User: A leucine sits amid the helical patch where a minibinder meets its target, a STAS domain-containing protein from an Acidobacteriota bacterium.

The target is: MGKSRRIMQKVRTPVLIQRLPARFNAGQVRAIMQELQPFLKADRPRVVFDLSQVEEMDAASVDMLLQCMSDASKRDGDVKLVSPSVRAMVILELTQLDRLFEIFESPEEASASFGGPFTASQTEDLLLGLPSASLGHLEAEQA

The starting binder is: RKIRFKFKDLDEKFREIFASIRALMKKGFKEKKGPEETIEELTDAYEEFSEDYDLPGDEKSFLKTILKILILIIKRFFKLLKKKR

Co-folded model of the target and the binder:
């Protein structure tokens, strides 16, 4: 069987590359989210956030990244990050967001990575912040 | 190519600070403590780091920003873990 049975495929949404501002904080988040709304509501959104200019991040900007990943994942899409500074990488590592987001050195590398096969289950595992093999082990945690 | 961050690229004081923060997050994640207790421990640690290392204003502000972000993450992770568990 040299060919797989293809599911009917739609034209894939183009990769959106969004450069984030130097002061990526609460003051900017709302406007950025408003601009992203049409792309995040598309089928299988493919978003790349370019962090190369980002000098400042706060809790609101991190919350925005998480919300975007949640919204994209619900539609079988993904969000990738590129070019974080050392300070941004410290934030991503300490928060374990480097387990949730794929992080690349350039927008070209991030865009090319969307060409591979992907599944909703991989995205769901990353959004939950835990490996897929242990999701059943985590269902008991209650506040 | 996926980037992996390594603390080796930071000066020694930040490596010590971030190792301590990571240990507190791991301890709190083991759920012997609620999210409020982990947040309190991180806040106390921030005060100690700010005093012990005599950080310049920009580094102190960065560390405070990290604290605020970690508080957000703790609250989100506990909610997500409860929903899937």

How do they fit together?

Model: That leucine, target Leu94, forms a largely nonpolar surface with Val90, Ile91 and Thr95. The binder covers it with Phe18 from helix 1 and Phe62, Ile66, Ile69, Leu70 and Ile73 from helix 3, while its N-terminal loop lies alongside. Binder Arg22, Asp58 and Arg76 form salt bridges with target Glu93, Arg87 and Asp63, respectively. All structures and shifts in binding here are computed, with no measurement to confirm them.

User: What does I3V+R22N+K82M do?

Model: It is predicted to diminish binding sharply, leaving no reliable placement for the binder. In the starting design, loop residue Ile3 lies against target Ile103, Phe104 and Glu105, while binder Lys82 has no lasting contact. Valine offers less surface, and asparagine cannot keep the salt bridge to target Glu93, so either loss could contribute.

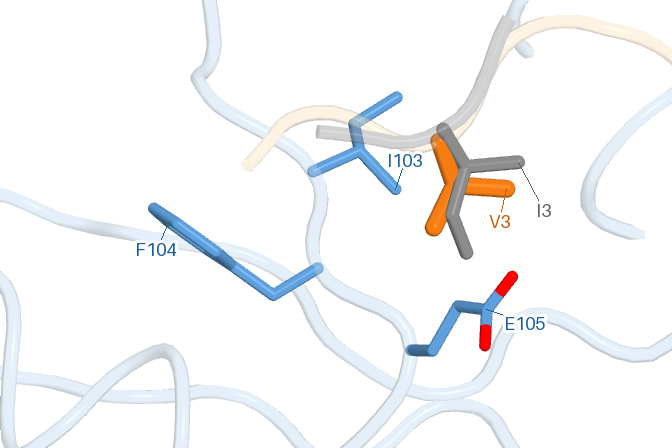
Binder change I3V is shown by target Ile103, Phe104 and Glu105, with the old side chain gray, the new one orange and target residues blue. These views use one predicted model apiece and draw its polar contacts as dashes; only those that persist from model to model count as bonds in the text.

User: And R1Q+I3T+F77W?

Model: Predicted binding is about the same, so the start remains the running best. Binder position 1 only grazes the target either way, and position 77 stays unengaged. Binder Thr3 loses isoleucine's close fit and backbone hydrogen bond to target Ile103, which suggests that this attachment is dispensable.

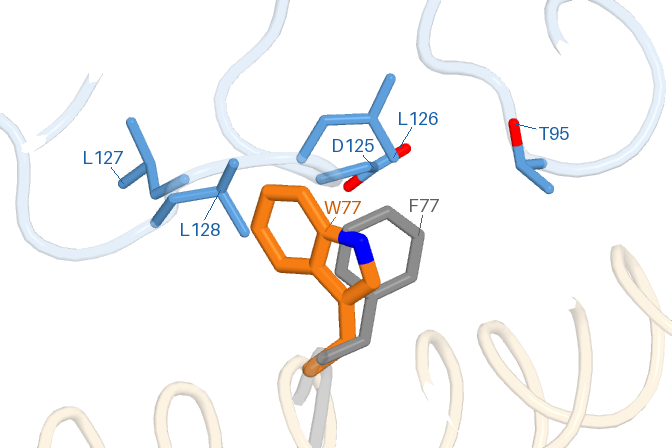
Binder change F77W is shown with target Thr95 and Asp125 through Leu128.

User: How about I3A+F5K+I69L+R85N?

Model: This design is predicted to diminish binding greatly, and no dependable complex emerges. Binder Phe5 normally rests on target Val86, Met89 and Val90, an unlikely home for a charged lysine. However, binder Ile69 also changes shape beside target Val62 and Ile91, and the binder's Ile3 is trimmed, so the cause is not isolated.

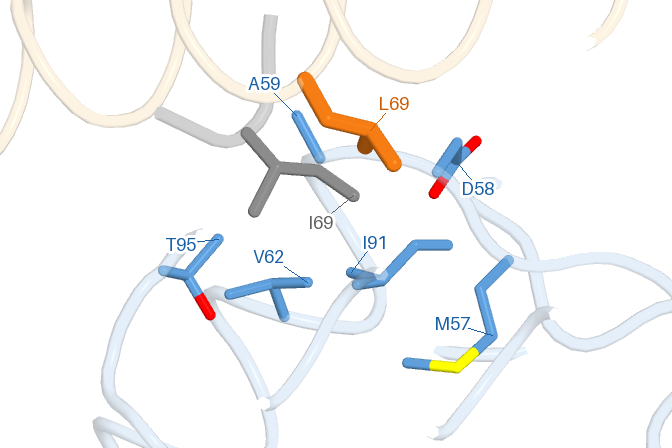
Binder change I69L appears among target Asp58, Ala59, Val62 and Ile91.

User: What happens with K2P+D9R+D58E+F77V?

Model: It is predicted to diminish binding by a wide margin. The binder shifts, losing the contact with target Glu102 at position 2 and the backbone bond to target Ile103. Binder Glu58 keeps its negative charge but not the salt bridge to target Arg87. Proline may constrain the loop, though any of the changes could contribute.

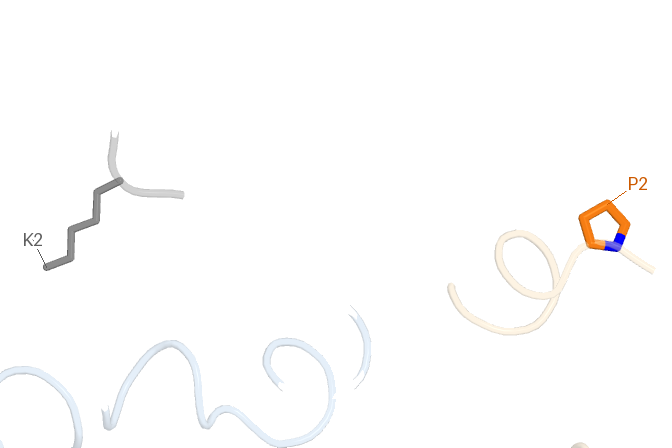
Binder change K2P is shown with the old binder laid onto the new pose.

User: What about K2P+F5E+R22K+R76A?

Model: Together they are predicted to diminish binding severely, with no convincing bound arrangement. Glutamate puts a charge where binder Phe5 meets nonpolar side chains, and alanine cannot reproduce the reach of binder Arg76 to target Asp63 and Leu66. Both are plausible costs, inseparable from the other changes.

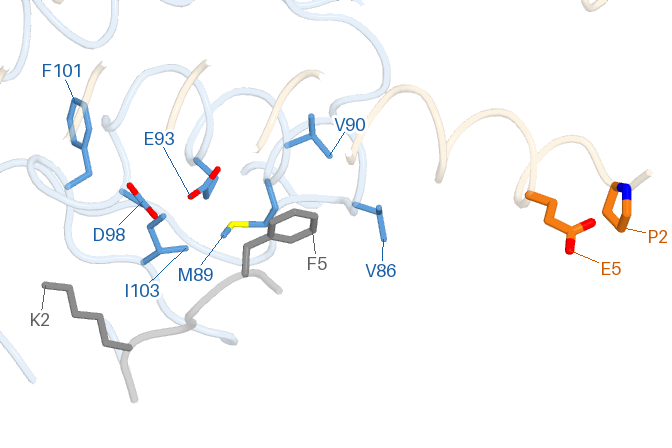
Binder changes K2P and F5E are laid onto the earlier pose, with target Val86, Met89, Val90 and Ile103.

User: And L72F alone?

Model: It is predicted to boost binding and becomes the running best. On helix 3, leucine touches target Ala59, Val62 and Asp63, whereas phenylalanine keeps only Ala59 and Asp63. Binder Ile69 also loses touch with target Ala59. The broad ring may cover this spot better, but the contacts do not explain the gain.

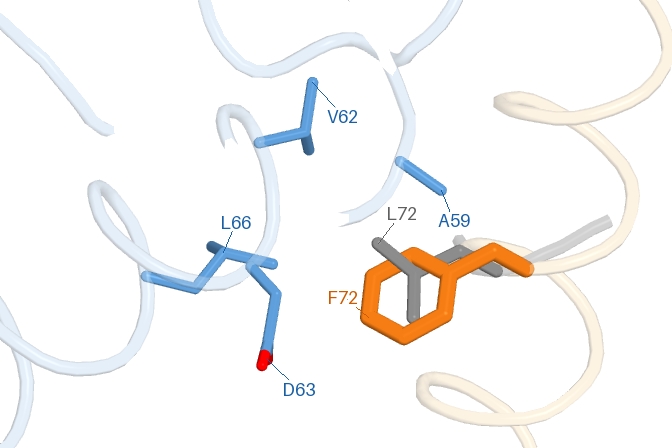
Binder change L72F is shown beside target Ala59, Val62, Asp63 and Leu66.

User: What does I21N do to that design?

Model: The change is predicted to diminish binding strongly. In the running best, Ile21 on binder helix 1 leans against target Leu94. Asparagine loses that contact, the binder moves, and the salt bridges to target Glu93 and Arg87 disappear. A polar amide is probably a poor partner for the leucine.

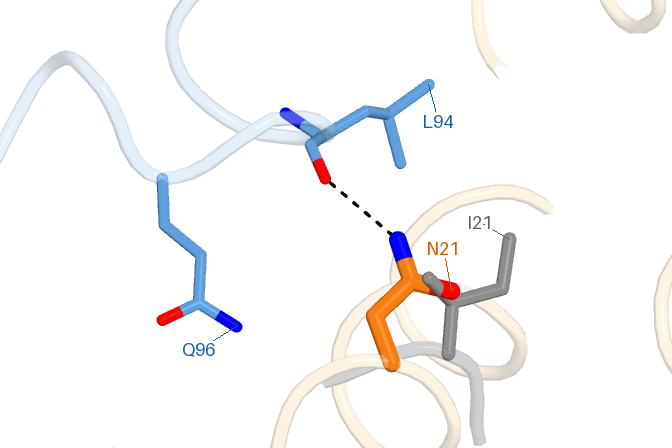
Binder change I21N appears near target Leu94 and Gln96, with the old binder laid onto the new pose.

User: How does F18L+L80F+K84L+R85N fare?

Model: This set is predicted to boost binding, and it is carried forward with L72F. Binder Leu18 keeps target Val90 but lets go of Leu94. The binder's previously unengaged C-terminal end now joins in: Phe80 meets target Leu100, Leu84 makes a backbone hydrogen bond to target Arg99, and Asn85 hydrogen-bonds to target Gln96 and Arg99. Binder Phe77 takes over target Leu66 from binder Arg76, which also loses its salt bridge. The extended interface may outweigh the losses.

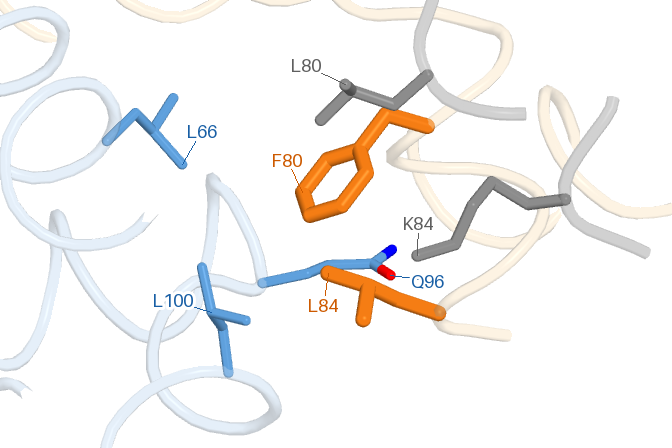
Binder changes L80F and K84L appear with target Leu66, Gln96 and Leu100, the old binder laid onto the new pose.

User: What about L70F+L84Y+N85T?

Model: It is predicted to diminish binding markedly. Binder Leu70 sits against target Leu94 and Thr95, but phenylalanine meets Thr95 and Gln96 in a displaced complex. The hydrogen bonds from binder positions 84 and 85 vanish too. Crowding at the center, a loosened tail or both could be responsible.

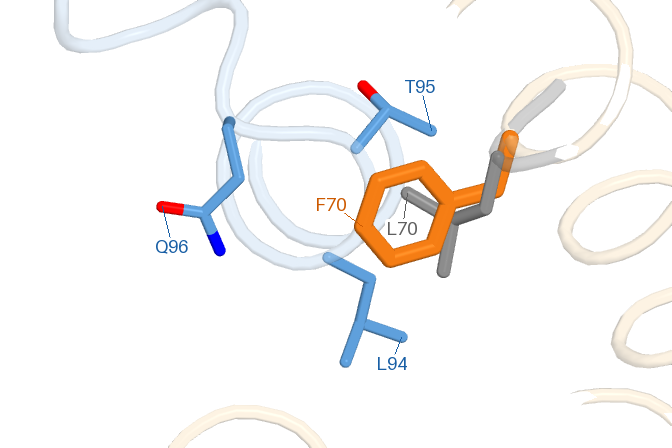
Binder change L70F is shown by target Leu94, Thr95 and Gln96, with the old binder laid onto the new pose.

User: And R22L+F49I+I74V+F77V?

Model: These changes are predicted to diminish binding greatly, and the binder cannot be placed reliably. They remove the charge that pairs with target Glu93 and the ring that covers target Leu66. Binder Phe49 and Ile74 have no regular target partner, but shrinking them might unsettle the binder's own fold.

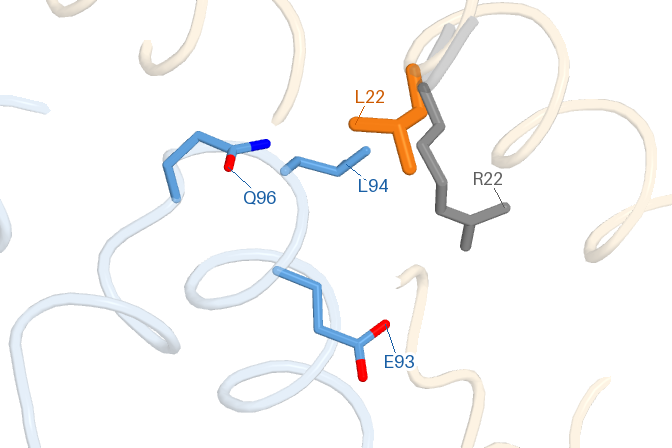
Binder change R22L appears beside target Glu93, Leu94 and Gln96.

User: What comes of K26A+I66V+L70H+I73K?

Model: The design is predicted to diminish binding steeply, with no trustworthy complex. Removing binder Lys26 might ease repulsion from target Arg99. However, binder Ile66, Leu70 and Ile73 together cover target Leu94, Thr95 and Val62, and smaller, polar or charged replacements probably suit that surface poorly.

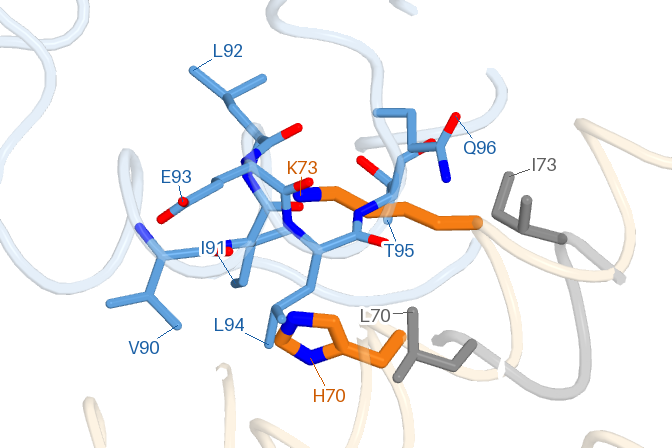
Binder changes I73K and L70H are laid onto the earlier pose, beside target Val90 through Gln96.

User: What does I21N do in the current running best?

Model: Here too it is predicted to diminish binding strongly. This time binder Asn21 stays against target Leu94 and hydrogen-bonds to its backbone, yet the binder shifts, taking its Leu18 off target Val90 and its Ile69 off target Ile91. The new bond apparently cannot repay the disturbed nonpolar fit.

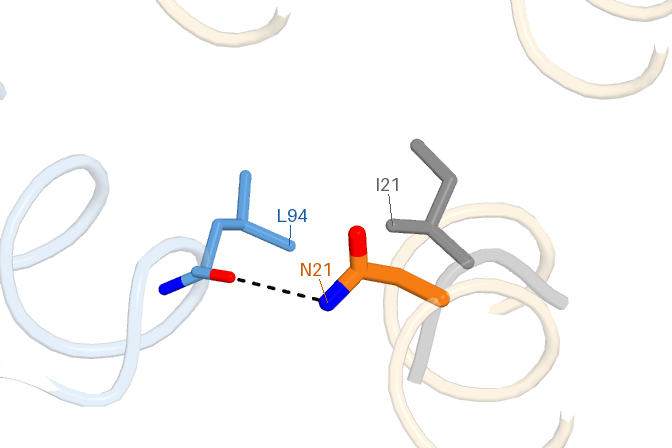
Binder change I21N is shown at target Leu94, with the old binder laid onto the new pose.

User: And L70P?

Model: Proline is predicted to diminish binding drastically, leaving the binder's position uncertain. It removes the leucine that touches target Leu94 and Thr95. Lacking a backbone amide hydrogen, it may also distort helix 3, which supplies much of the interface.

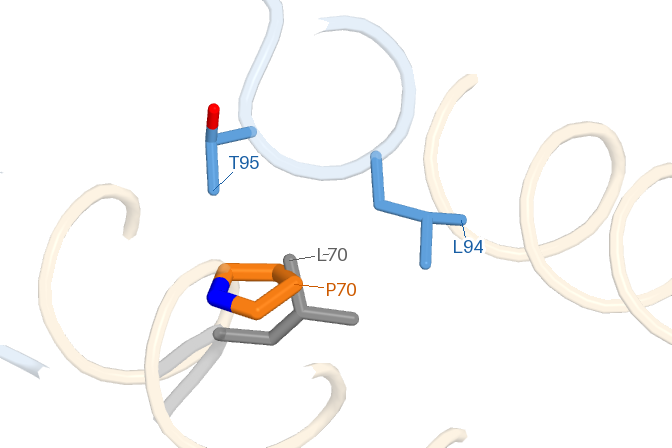
Binder change L70P appears beside target Leu94 and Thr95.

User: How about F29E+L70A+F77M+L84I?

Model: This combination is predicted to diminish binding heavily. Every changed position loses its target partners: Gln96 for position 29, Leu94 and Thr95 for 70, Leu66 for 77 and Arg99 for 84. Binder Ile21 and Ile66 also leave target Leu94. Gains elsewhere, including a restored salt bridge to target Asp63, seem unable to compensate.

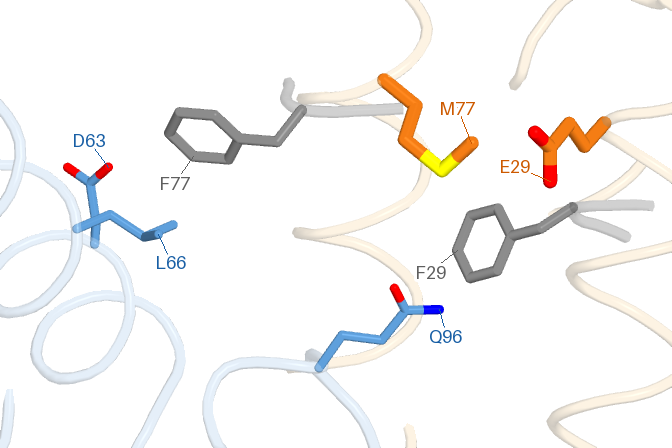
Binder changes F77M and F29E are shown with target Asp63, Leu66 and Gln96.

User: What does F29L+D58N+F77Y do?

Model: It is predicted to boost binding and becomes the running best. Binder Tyr77 stays on target Leu66 while also touching and hydrogen-bonding to target Asp63, a mixed site that suits a ring bearing a hydroxyl. Binder Leu29 retains target Gln96, and binder Asn58 trades the salt bridge with target Arg87 for a backbone hydrogen bond. Binder Leu84 also reaches target Leu100. The tyrosine is an appealing explanation, but no design isolates it.

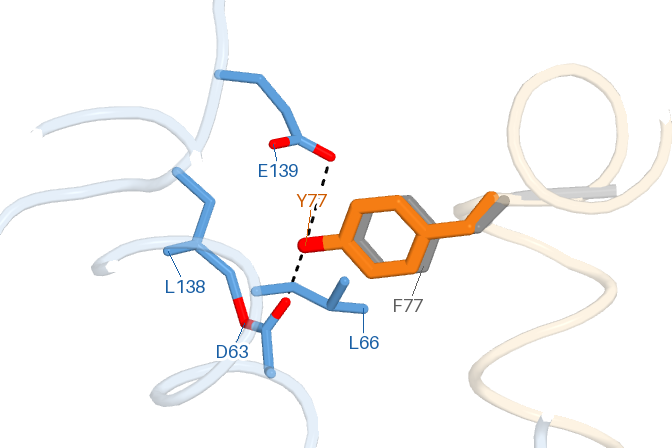
Binder change F77Y appears with target Asp63, Leu66, Leu138 and Glu139.

User: And R4Y?

Model: It is predicted to leave binding essentially unchanged and is not kept. Arg4 in the binder's loop has no persistent contact, and tyrosine merely brushes target Glu93, probably too lightly to matter.

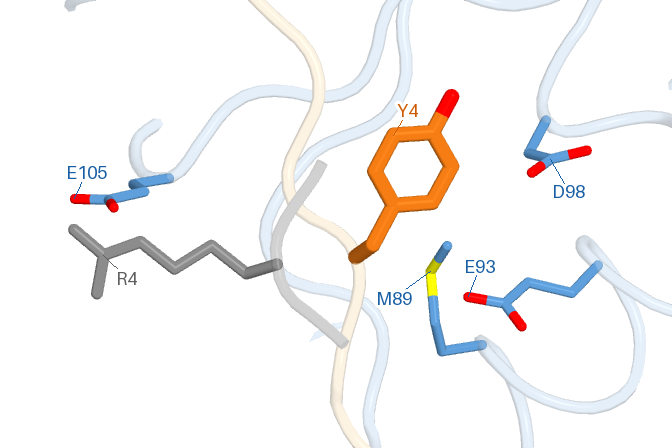
Binder change R4Y is shown with target Met89, Glu93, Asp98 and Glu105.

User: What about I3W+F5W+I69H?

Model: These are predicted to diminish binding greatly. Binder Trp3 settles against target Met89, Ile103 and Glu105, but binder Trp5 gives up phenylalanine's hold on target Met89 and Glu93. Binder His69 keeps target Asp58 while losing Val62 and Ile91, nonpolar partners that presumably prefer isoleucine. Either the loop or the helix could account for the drop.

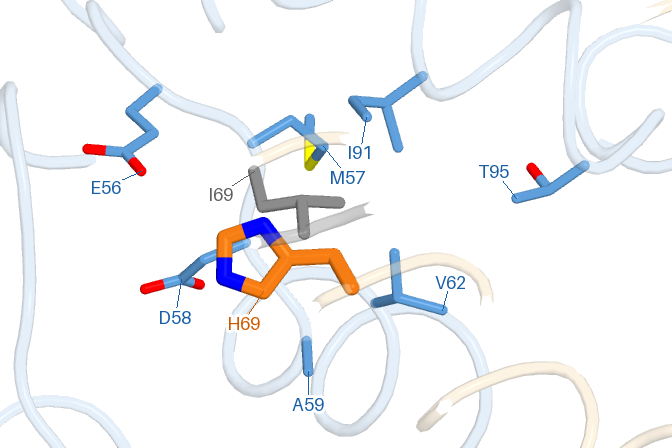
Binder change I69H appears among target Asp58, Ala59, Val62 and Ile91.

User: How does F7W+L29I+I69T+I73Q turn out?

Model: It is predicted to diminish binding sharply, and the binder sits in a different arrangement. Its position 7 loses target Val90 and Glu93, Thr69 moves to target Gln96, Leu97 and Leu100, and binder Ile29 and Gln73 reach target Leu127. Making helix 3 more polar may weaken its preference for the original patch.

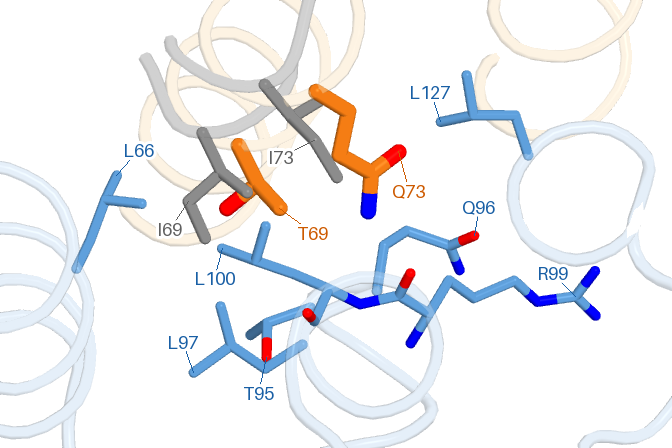
Binder changes I69T and I73Q appear with target Gln96, Leu97, Leu100 and Leu127, the old binder laid onto the new pose.

User: And F72H?

Model: Predicted binding stays roughly level, so the running best keeps Phe72. Histidine preserves the contacts with target Ala59 and Asp63 and adds a hydrogen bond to the latter, while binder Ile69 loses target Val62. Either flat ring seems acceptable at this partly polar spot.

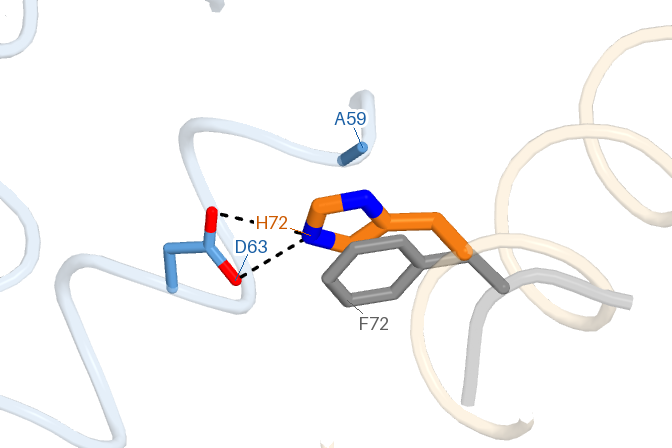
Binder change F72H is shown beside target Ala59 and Asp63.

User: Which design is best overall?

Model: The one carrying F18L+F29L+D58N+L72F+F77Y+L80F+K84L+R85N. It is predicted to boost binding greatly over the start, and its interface is modelled with confidence.

Its sequence is: RKIRFKFKDLDEKFREILASIRALMKKGLKEKKGPEETIEELTDAYEEFSEDYDLPGNEKSFLKTILKILIFIIKRYFKFLKKLN

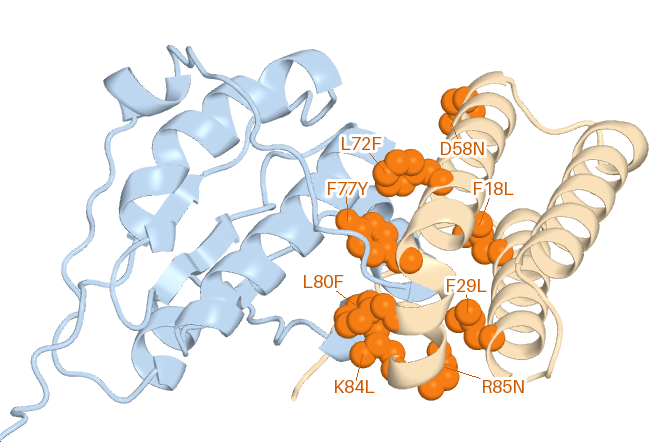
The whole final complex shows the target in pale blue and the binder in pale orange, with side chains that differ from the start as orange spheres.

User: So what does this target want from a binder?

Model: The predictions favor a nonpolar center: binder Ile21, Ile66 and Leu70 around target Leu94, binder Leu18 and Phe62 over target Val90, and binder Ile69 and Ile73 across target Val62, Ile91, Leu66 and Thr95. The binder's loop adds Phe5 and Phe7 along target Met89, Val90 and Glu93.

Farther along helix 3, they favor rings: phenylalanine or histidine at 72 near target Ala59 and Asp63, tyrosine at 77 between target Asp63 and Leu66, and phenylalanine at 80, with leucine at 84, against target Leu100. Support for positions 77, 80 and 84 comes only from combined changes.

They most directly disfavor asparagine at binder position 21 and proline at 70. Combined changes also caution against a charge at 5, replacing Arg22, resizing Leu70, or polar side chains at 69, 70 and 73. Some peripheral salt bridges can be traded away, but extra hydrogen bonds are not expected to make up for a disrupted nonpolar center.